The surface this binder covers is a patchwork of strands, loops and short helices, where prolines and other nonpolar side chains lie among polar groups and exposed backbone. It belongs to a transcription elongation factor GreA/GreB C-terminal domain-containing protein from Burkholderiales. The binder is a 65-residue minibinder with three helices.

Target sequence: MNKLHMSERWMNELDLARINKLNAPFPPELREAIDDAEVIKPQEMPADVITMNSLFTIVEKESGSSNKLMLCYPSDAEPAKGFISVLSPAGASLLGRKAGTLAQWATPNGEQHFAMVKEILFQPEASGDYTT

Starting binder: SLLEEYRKYLEEAKKKYGNDPEFRKLAEEAERALSEGAPEEEIKEAFYALQVYLQIIYGAKPVFQ

Predicted starting complex, target first:
Amino acid sequence: MNKLHMSERWMNELDLARINKLNAPFPPELREAIDDAEVIKPQEMPADVITMNSLFTIVEKESGSSNKLMLCYPSDAEPAKGFISVLSPAGASLLGRKAGTLAQWATPNGEQHFAMVKEILFQPEASGDYTT
Amino acid sequence: SLLEEYRKYLEEAKKKYGNDPEFRKLAEEAERALSEGAPEEEIKEAFYALQVYLQIIYGAKPVFQ
Repeated sequence: MNKLHMSERWMNELDLARINKLNAPFPPELREAIDDAEVIKPQEMPADVITMNSLFTIVEKESGSSNKLMLCYPSDAEPAKGFISVLSPAGASLLGRKAGTLAQWATPNGEQHFAMVKEILFQPEASGDYTT
Repeated sequence: SLLEEYRKYLEEAKKKYGNDPEFRKLAEEAERALSEGAPEEEIKEAFYALQVYLQIIYGAKPVFQ
């Protein structure tokens, strides 16, 4: 049974290598994502997984708001436009999540925030782009 | 005053979201605009960006339009 350990998270090996080259402290959420993820080749990435430079929608659980986001490296972040750094608690928690699953991140005072990953609008790997 | 309202909002937000580096970058810009006496429009834009981020990521309701 090749799927007895059902992976909840995926990460392509190129994204992992690039993330590990970031000269910045990793939030706990990113350490957890790296620890939990099944690391696979970009060509094997399921099309419905959030990867670096993916465009996707989330539904924030408490407010019900639907938002379009892009997950990006820190130098490309424009948070008010929805371009969210992988080093943020939210970005780190979203990395490697499949559409239809829940992501969670906390504030410093312990409040938990939840968002459903609704849809992957663009994934570089699904478009054959393994260089971004 | 409006400036006092901005400062109060910023201090409360820093207590809640200070572990988020994207929040911190937006908060530093907002704080810089206030401390340097930037034009009102620049201050409004900095706080708008901060509010949009917090709304998108944390579901926070905007305080300033």

Every structure and binding outcome here comes from computation, not from experiment. At the start, the binder's first helix and the loop after it rest against target T107, P108 and P89. Its second helix covers target P79, S85 and S88, while its third reaches across target N67, P79, A80, I84, A90, W105, T107 and H113. Each mutant is made from, and compared with, the best design so far, called the baseline.

## Mutant 1: E22D

E22D is classed as strongly affinity-enhancing in the prediction. In the binder's second helix, E22 lies against target P79, S85 and S88. Aspartate keeps these contacts, adds target I84, and forms hydrogen bonds to S88 and the backbone of S85. The charge is unchanged, so the likely advantage is reach: a side chain one methylene shorter seems to put the carboxylate where the target's donors can meet it.

The surroundings adjust too. Binder K25 gains a hydrogen bond to the backbone of target A77, binder L26 takes over from V52 against target A80, and binder Y53 and I57 lose touch with target I84. E22D is carried forward as the baseline.

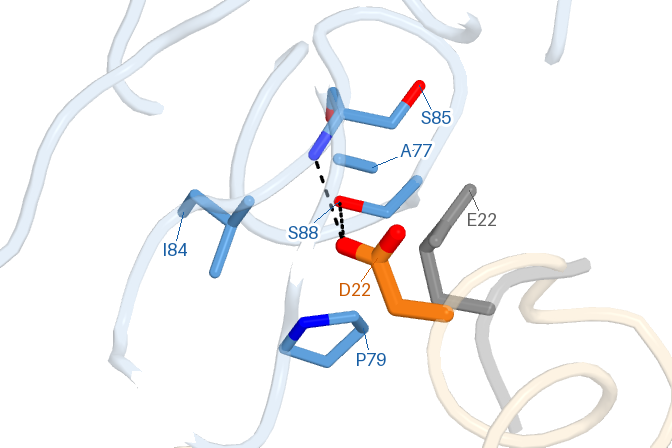
Binder mutation E22D, with the old side chain in gray, the new one in orange, and target A77, P79, I84, S85 and S88 in blue. In every panel, a dashed line is a polar contact in that particular model; the text goes by what most predictions agree on, which may be fewer bonds.

## Mutant 2: L26P

With L26P, the modelled association with the target deteriorates sharply. Binder L26, a helical turn beyond D22, nestles against target P79 and A80. The mutant cannot be placed reliably on the target, so there are no new contacts to read. Losing leucine's fit is a plausible cause, and proline, which has no backbone NH, may also distort the helix. Leucine stays.

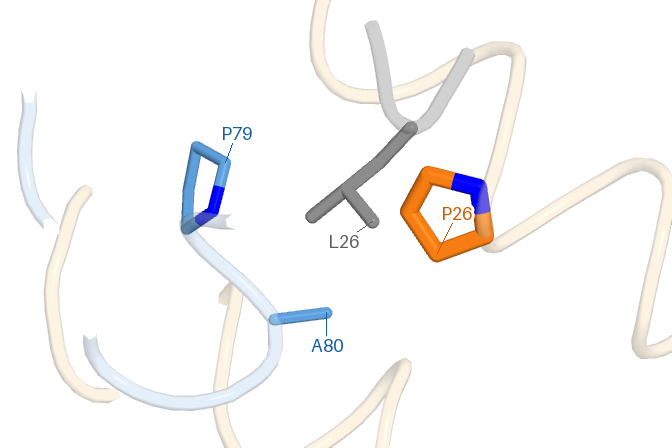
Binder mutation L26P beside target P79 and A80.

## Mutant 3: D22I

Computed against the baseline, D22I is strongly negative for binding. Isoleucine's branched hydrocarbon cannot accept the hydrogen bonds that binder D22 receives from target S88 and the S85 backbone, and no dependable complex emerges. A nonpolar group here probably covers those donors without giving them a partner. The baseline keeps aspartate.

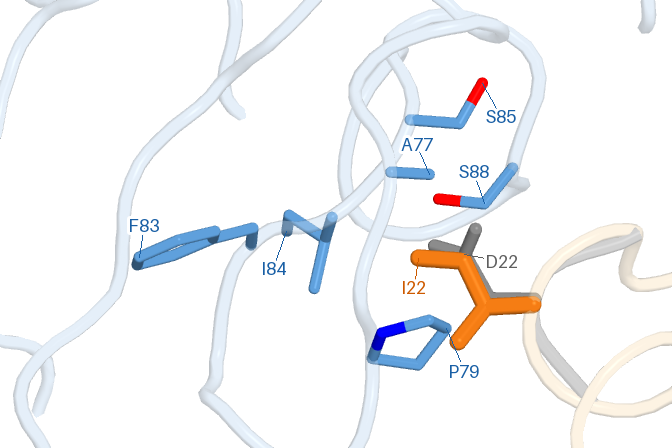
Binder mutation D22I, overlaid on the baseline pose, with target A77, P79, F83, I84, S85 and S88.

## Mutant 4: K16L

In the model, K16L renders the binder about as sticky toward the target as before. K16, in the binder's first helix, forms a salt bridge with target E111; leucine gives that up and only grazes target T107, P108 and N109. The salt bridge apparently contributes little, as is common where water competes for the charges. The mutation is not adopted.

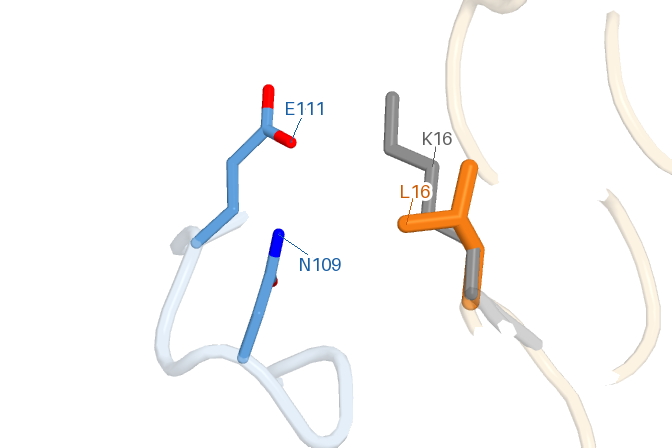
Binder mutation K16L near target N109 and E111.

## Mutant 5: Y53K

Y53K is predicted to diminish affinity greatly. From the third helix, binder Y53 leans on target P79, and aromatic rings generally make good partners for proline. Lysine replaces that flat surface with a flexible, charged chain, and the mutant's position on the target becomes uncertain. The result suggests that the ring matters, whether for this contact or for the binder's own fold. Tyrosine is retained.

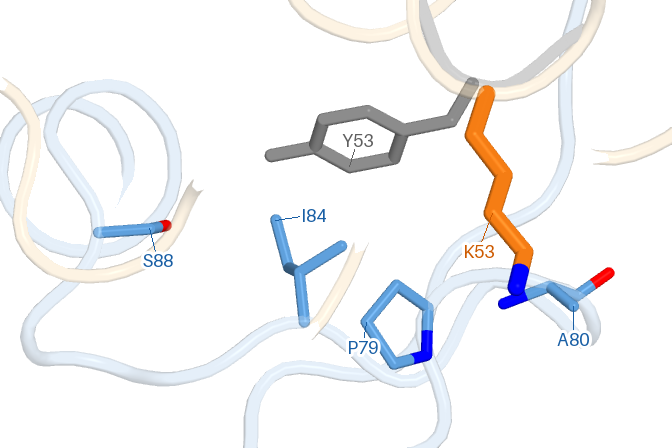
Binder mutation Y53K, superimposed on the baseline pose, with target P79, A80, I84 and S88.

## Mutant 6: K15M

The prediction classes K15M as essentially affinity-neutral. Lysine and methionine alike merely brush target P108 from the binder's first helix. With so little contact, exchanging a charged side chain for a nonpolar one presumably has little to act on. The baseline is unchanged.

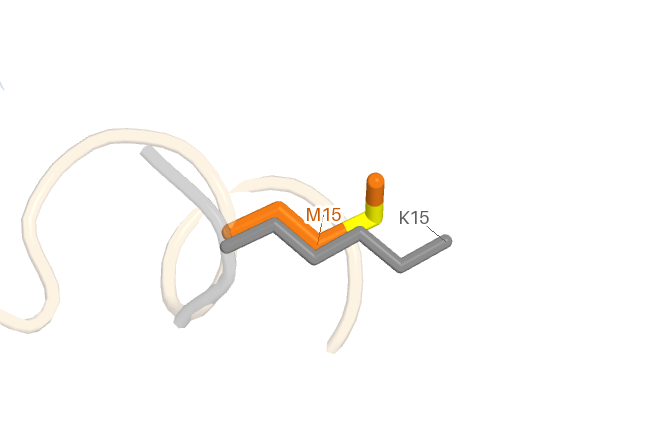
Binder mutation K15M, with no target residue close enough to be drawn.

## Mutant 7: D22L

With D22L, the association is expected to deteriorate badly. No trustworthy bound arrangement is found. Leucine branches at the same carbon as aspartate and roughly shares its outline, but its side chain offers no hydrogen bond to target S85 or S88. Taken with D22I, this suggests that filling the space is not enough without the polar chemistry. Binder D22 remains.

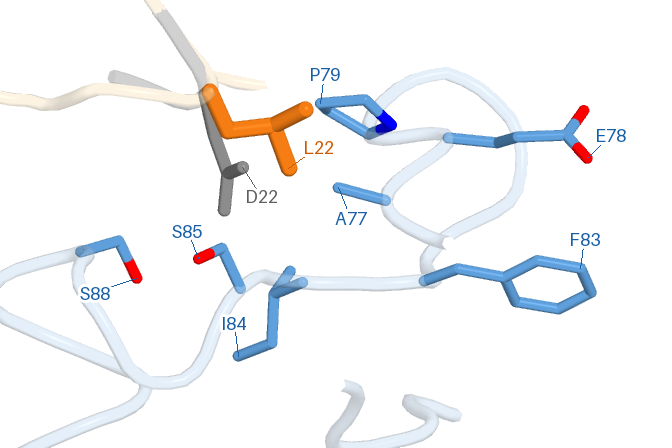
Binder mutation D22L, laid onto the baseline pose, among target A77, E78, P79, F83, I84, S85 and S88.

## Mutant 8: K25W

For K25W, the computed outcome is markedly negative for binding. K25, in the binder's second helix, runs along target P79 and donates a hydrogen bond to the backbone of target A77. Tryptophan loses that bond and hardly reaches P79, despite its size.

The effect spreads: binder D22 loses both its packing and its hydrogen bond with target S88, and binder L26 parts from target A80. The rigid indole seems to unseat this stretch of helix, whereas lysine can bend toward its partner. The mutation is discarded.

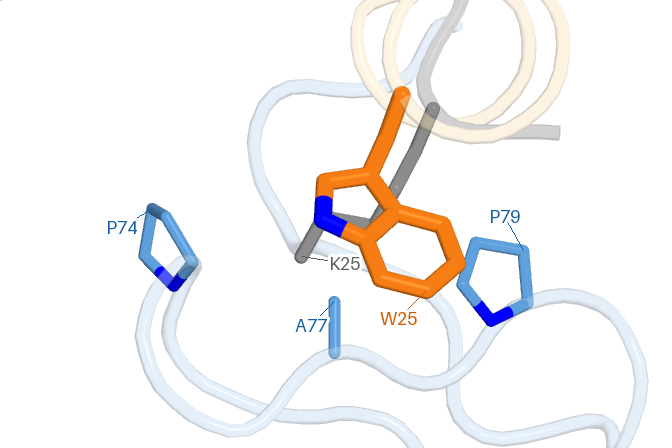
Binder mutation K25W with target P74, A77 and P79.

## Mutant 9: G59H

G59H renders the modelled binder stickier toward the target. Binder G59 sits in the loop after the third helix and, lacking a side chain, makes only glancing contact with target E60 and E62. Histidine settles against target E60 and H113, both in strands, and forms a hydrogen bond to H113.

Its ring supplies packing surface and polar atoms together, which likely suits this polar patch and extends the interface without displacing other contacts. G59H is carried forward, making E22D/G59H the baseline.

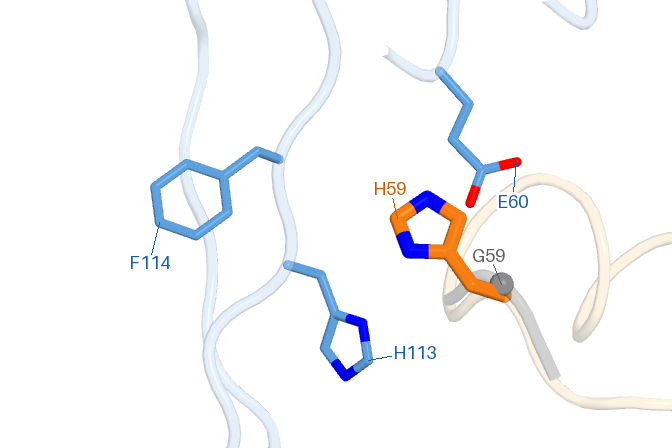
Binder mutation G59H alongside target E60, H113 and F114.

## Mutant 10: A49I

By prediction, A49I is strongly affinity-reducing. A49, in the binder's third helix, only just reaches target A80, and with isoleucine there the complex has no convincing arrangement. A light contact need not mean spare room: the larger, branched side chain may crowd the target or the binder's own helices. Alanine stays.

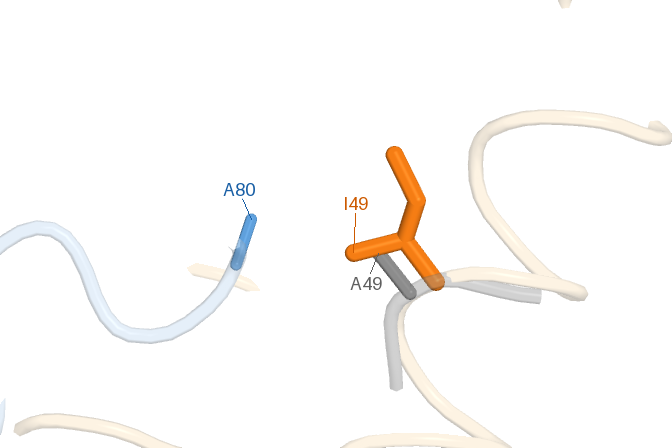
Binder mutation A49I next to target A80.

## Mutant 11: Y17F

With Y17F, the predicted association seems to hold. Either ring rests on target T107 from the binder's first helix, so the tyrosine hydroxyl appears dispensable. Elsewhere, binder H59 loses its hydrogen bond to target H113 at no evident cost, a hint that histidine's benefit does not depend on that bond alone. The baseline keeps tyrosine.

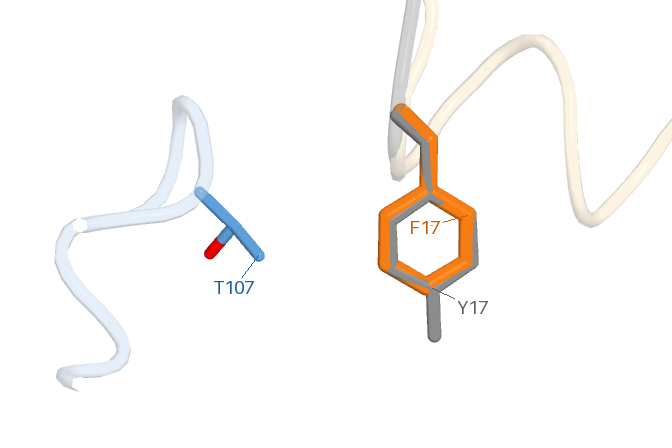
Binder mutation Y17F with target T107.

## Mutant 12: I56V

Computed against the baseline, I56V is roughly flat for binding. Valine is one carbon smaller than isoleucine but similarly branched, and it preserves the contact between the binder's third helix and target N67. The salt bridge from binder K16 to target E111, which comes and goes between models, reappears without a clear gain. The mutation is not kept.

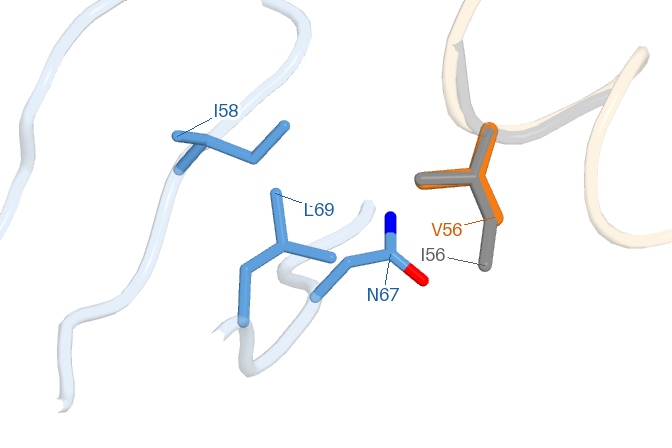
Binder mutation I56V near target I58, N67 and L69.

## Mutant 13: L26Y

In the prediction, L26Y leaves the binder far less sticky toward the target. Where leucine fits against target P79 and A80, tyrosine yields no reliable placement. Its long, rigid ring may be the wrong shape for the space, although this mutant alone cannot separate the ring's effect from the hydroxyl's. Binder L26 is retained.

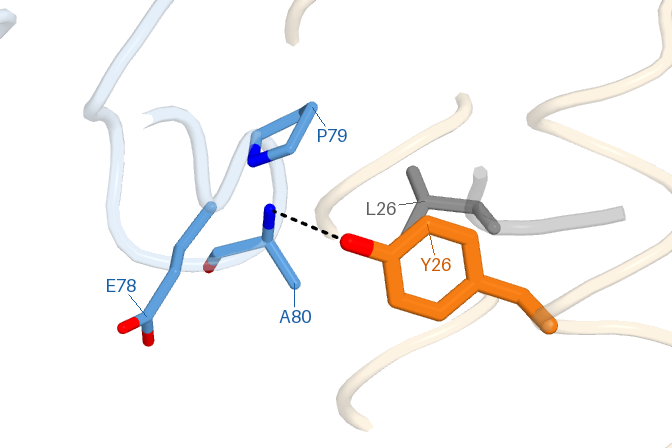
Binder mutation L26Y beside target E78, P79 and A80.

## Mutant 14: P21V

P21V seems to leave the computed affinity intact. At the start of the binder's second helix, valine covers target L87 and S88 as proline does, so either compact nonpolar residue appears adequate. Binder N19 gains a hydrogen bond to the backbone of target A106, while binder K25 and L26 lose their packing against target P79 and A80, respectively. These shifts may offset one another. Proline stays in the baseline.

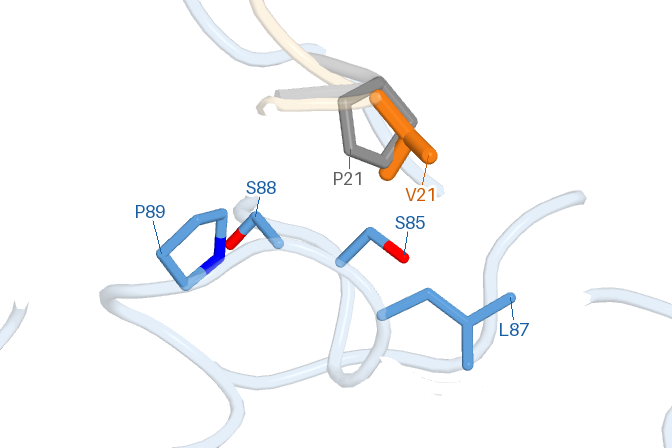
Binder mutation P21V with target S85, L87, S88 and P89.

## Mutant 15: D22F

D22F is classed as severely affinity-reducing in the model. Phenylalanine removes the carboxylate that bonds to target S85 and S88, adds considerable bulk, and leaves the bound geometry unresolved. As with isoleucine and leucine, the simplest inference is that a hydrocarbon cannot satisfy this polar site. Aspartate is kept.

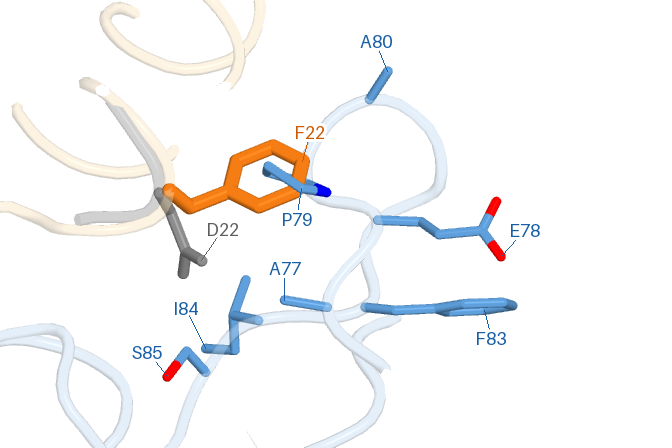
Binder mutation D22F, overlaid on the baseline pose, with target A77, E78, P79, A80, F83, I84 and S85.

## Mutant 16: L26F

With L26F, the predicted association deteriorates steeply. No credible complex replaces the one in which binder L26 meets target P79 and A80. Phenylalanine has no hydroxyl, so that group is unlikely to be the whole explanation for L26Y. Together with L26P, these mutants point to a need for leucine's particular size and shape within an intact helix. The baseline stands.

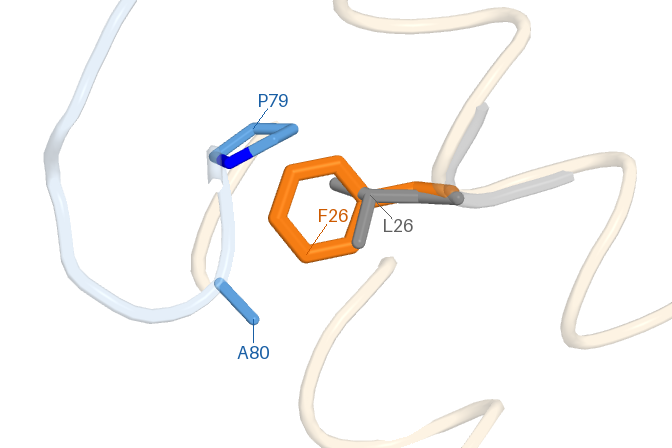
Binder mutation L26F, superimposed on the baseline pose, with target P79 and A80.

## The resulting design

The best design overall is E22D/G59H. It is predicted to bind far better than the starting binder, and its interface is modelled with confidence.

Final binder: SLLEEYRKYLEEAKKKYGNDPDFRKLAEEAERALSEGAPEEEIKEAFYALQVYLQIIYHAKPVFQ

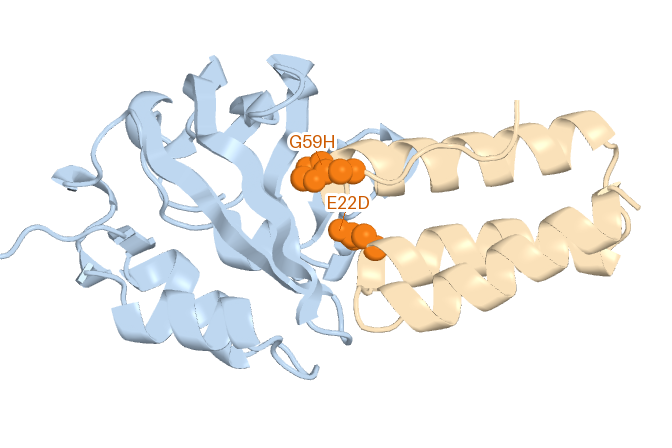
The whole final complex, with the target in pale blue, the binder in pale orange, and the side chains introduced by E22D/G59H as orange spheres.

Above all, the predictions favor a short, polar hydrogen-bond acceptor facing target S88 and the backbone of S85. Aspartate at binder position 22 fills that role far better than the longer glutamate. Around target P79, they favor a flexible lysine at binder position 25 that reaches the target's A77 backbone, a leucine at 26 that also meets target A80, and a tyrosine at 53, with a small alanine nearby at 49.

Along the target's strands, binder I57 and Y58 pack and make backbone hydrogen bonds with target W105 and H113, respectively, though no mutant tests them. Beside them, the models prefer histidine to glycine at binder position 59, against target E60 and H113. Binder positions 15, 16, 17, 21 and 56 each tolerate the substitution tried, without predicted benefit.

The changes to avoid, according to these predictions, cluster around target P79: hydrophobic side chains at binder position 22, tryptophan at 25, proline or aromatic rings at 26, a bulky isoleucine at 49, and lysine in place of the ring at 53.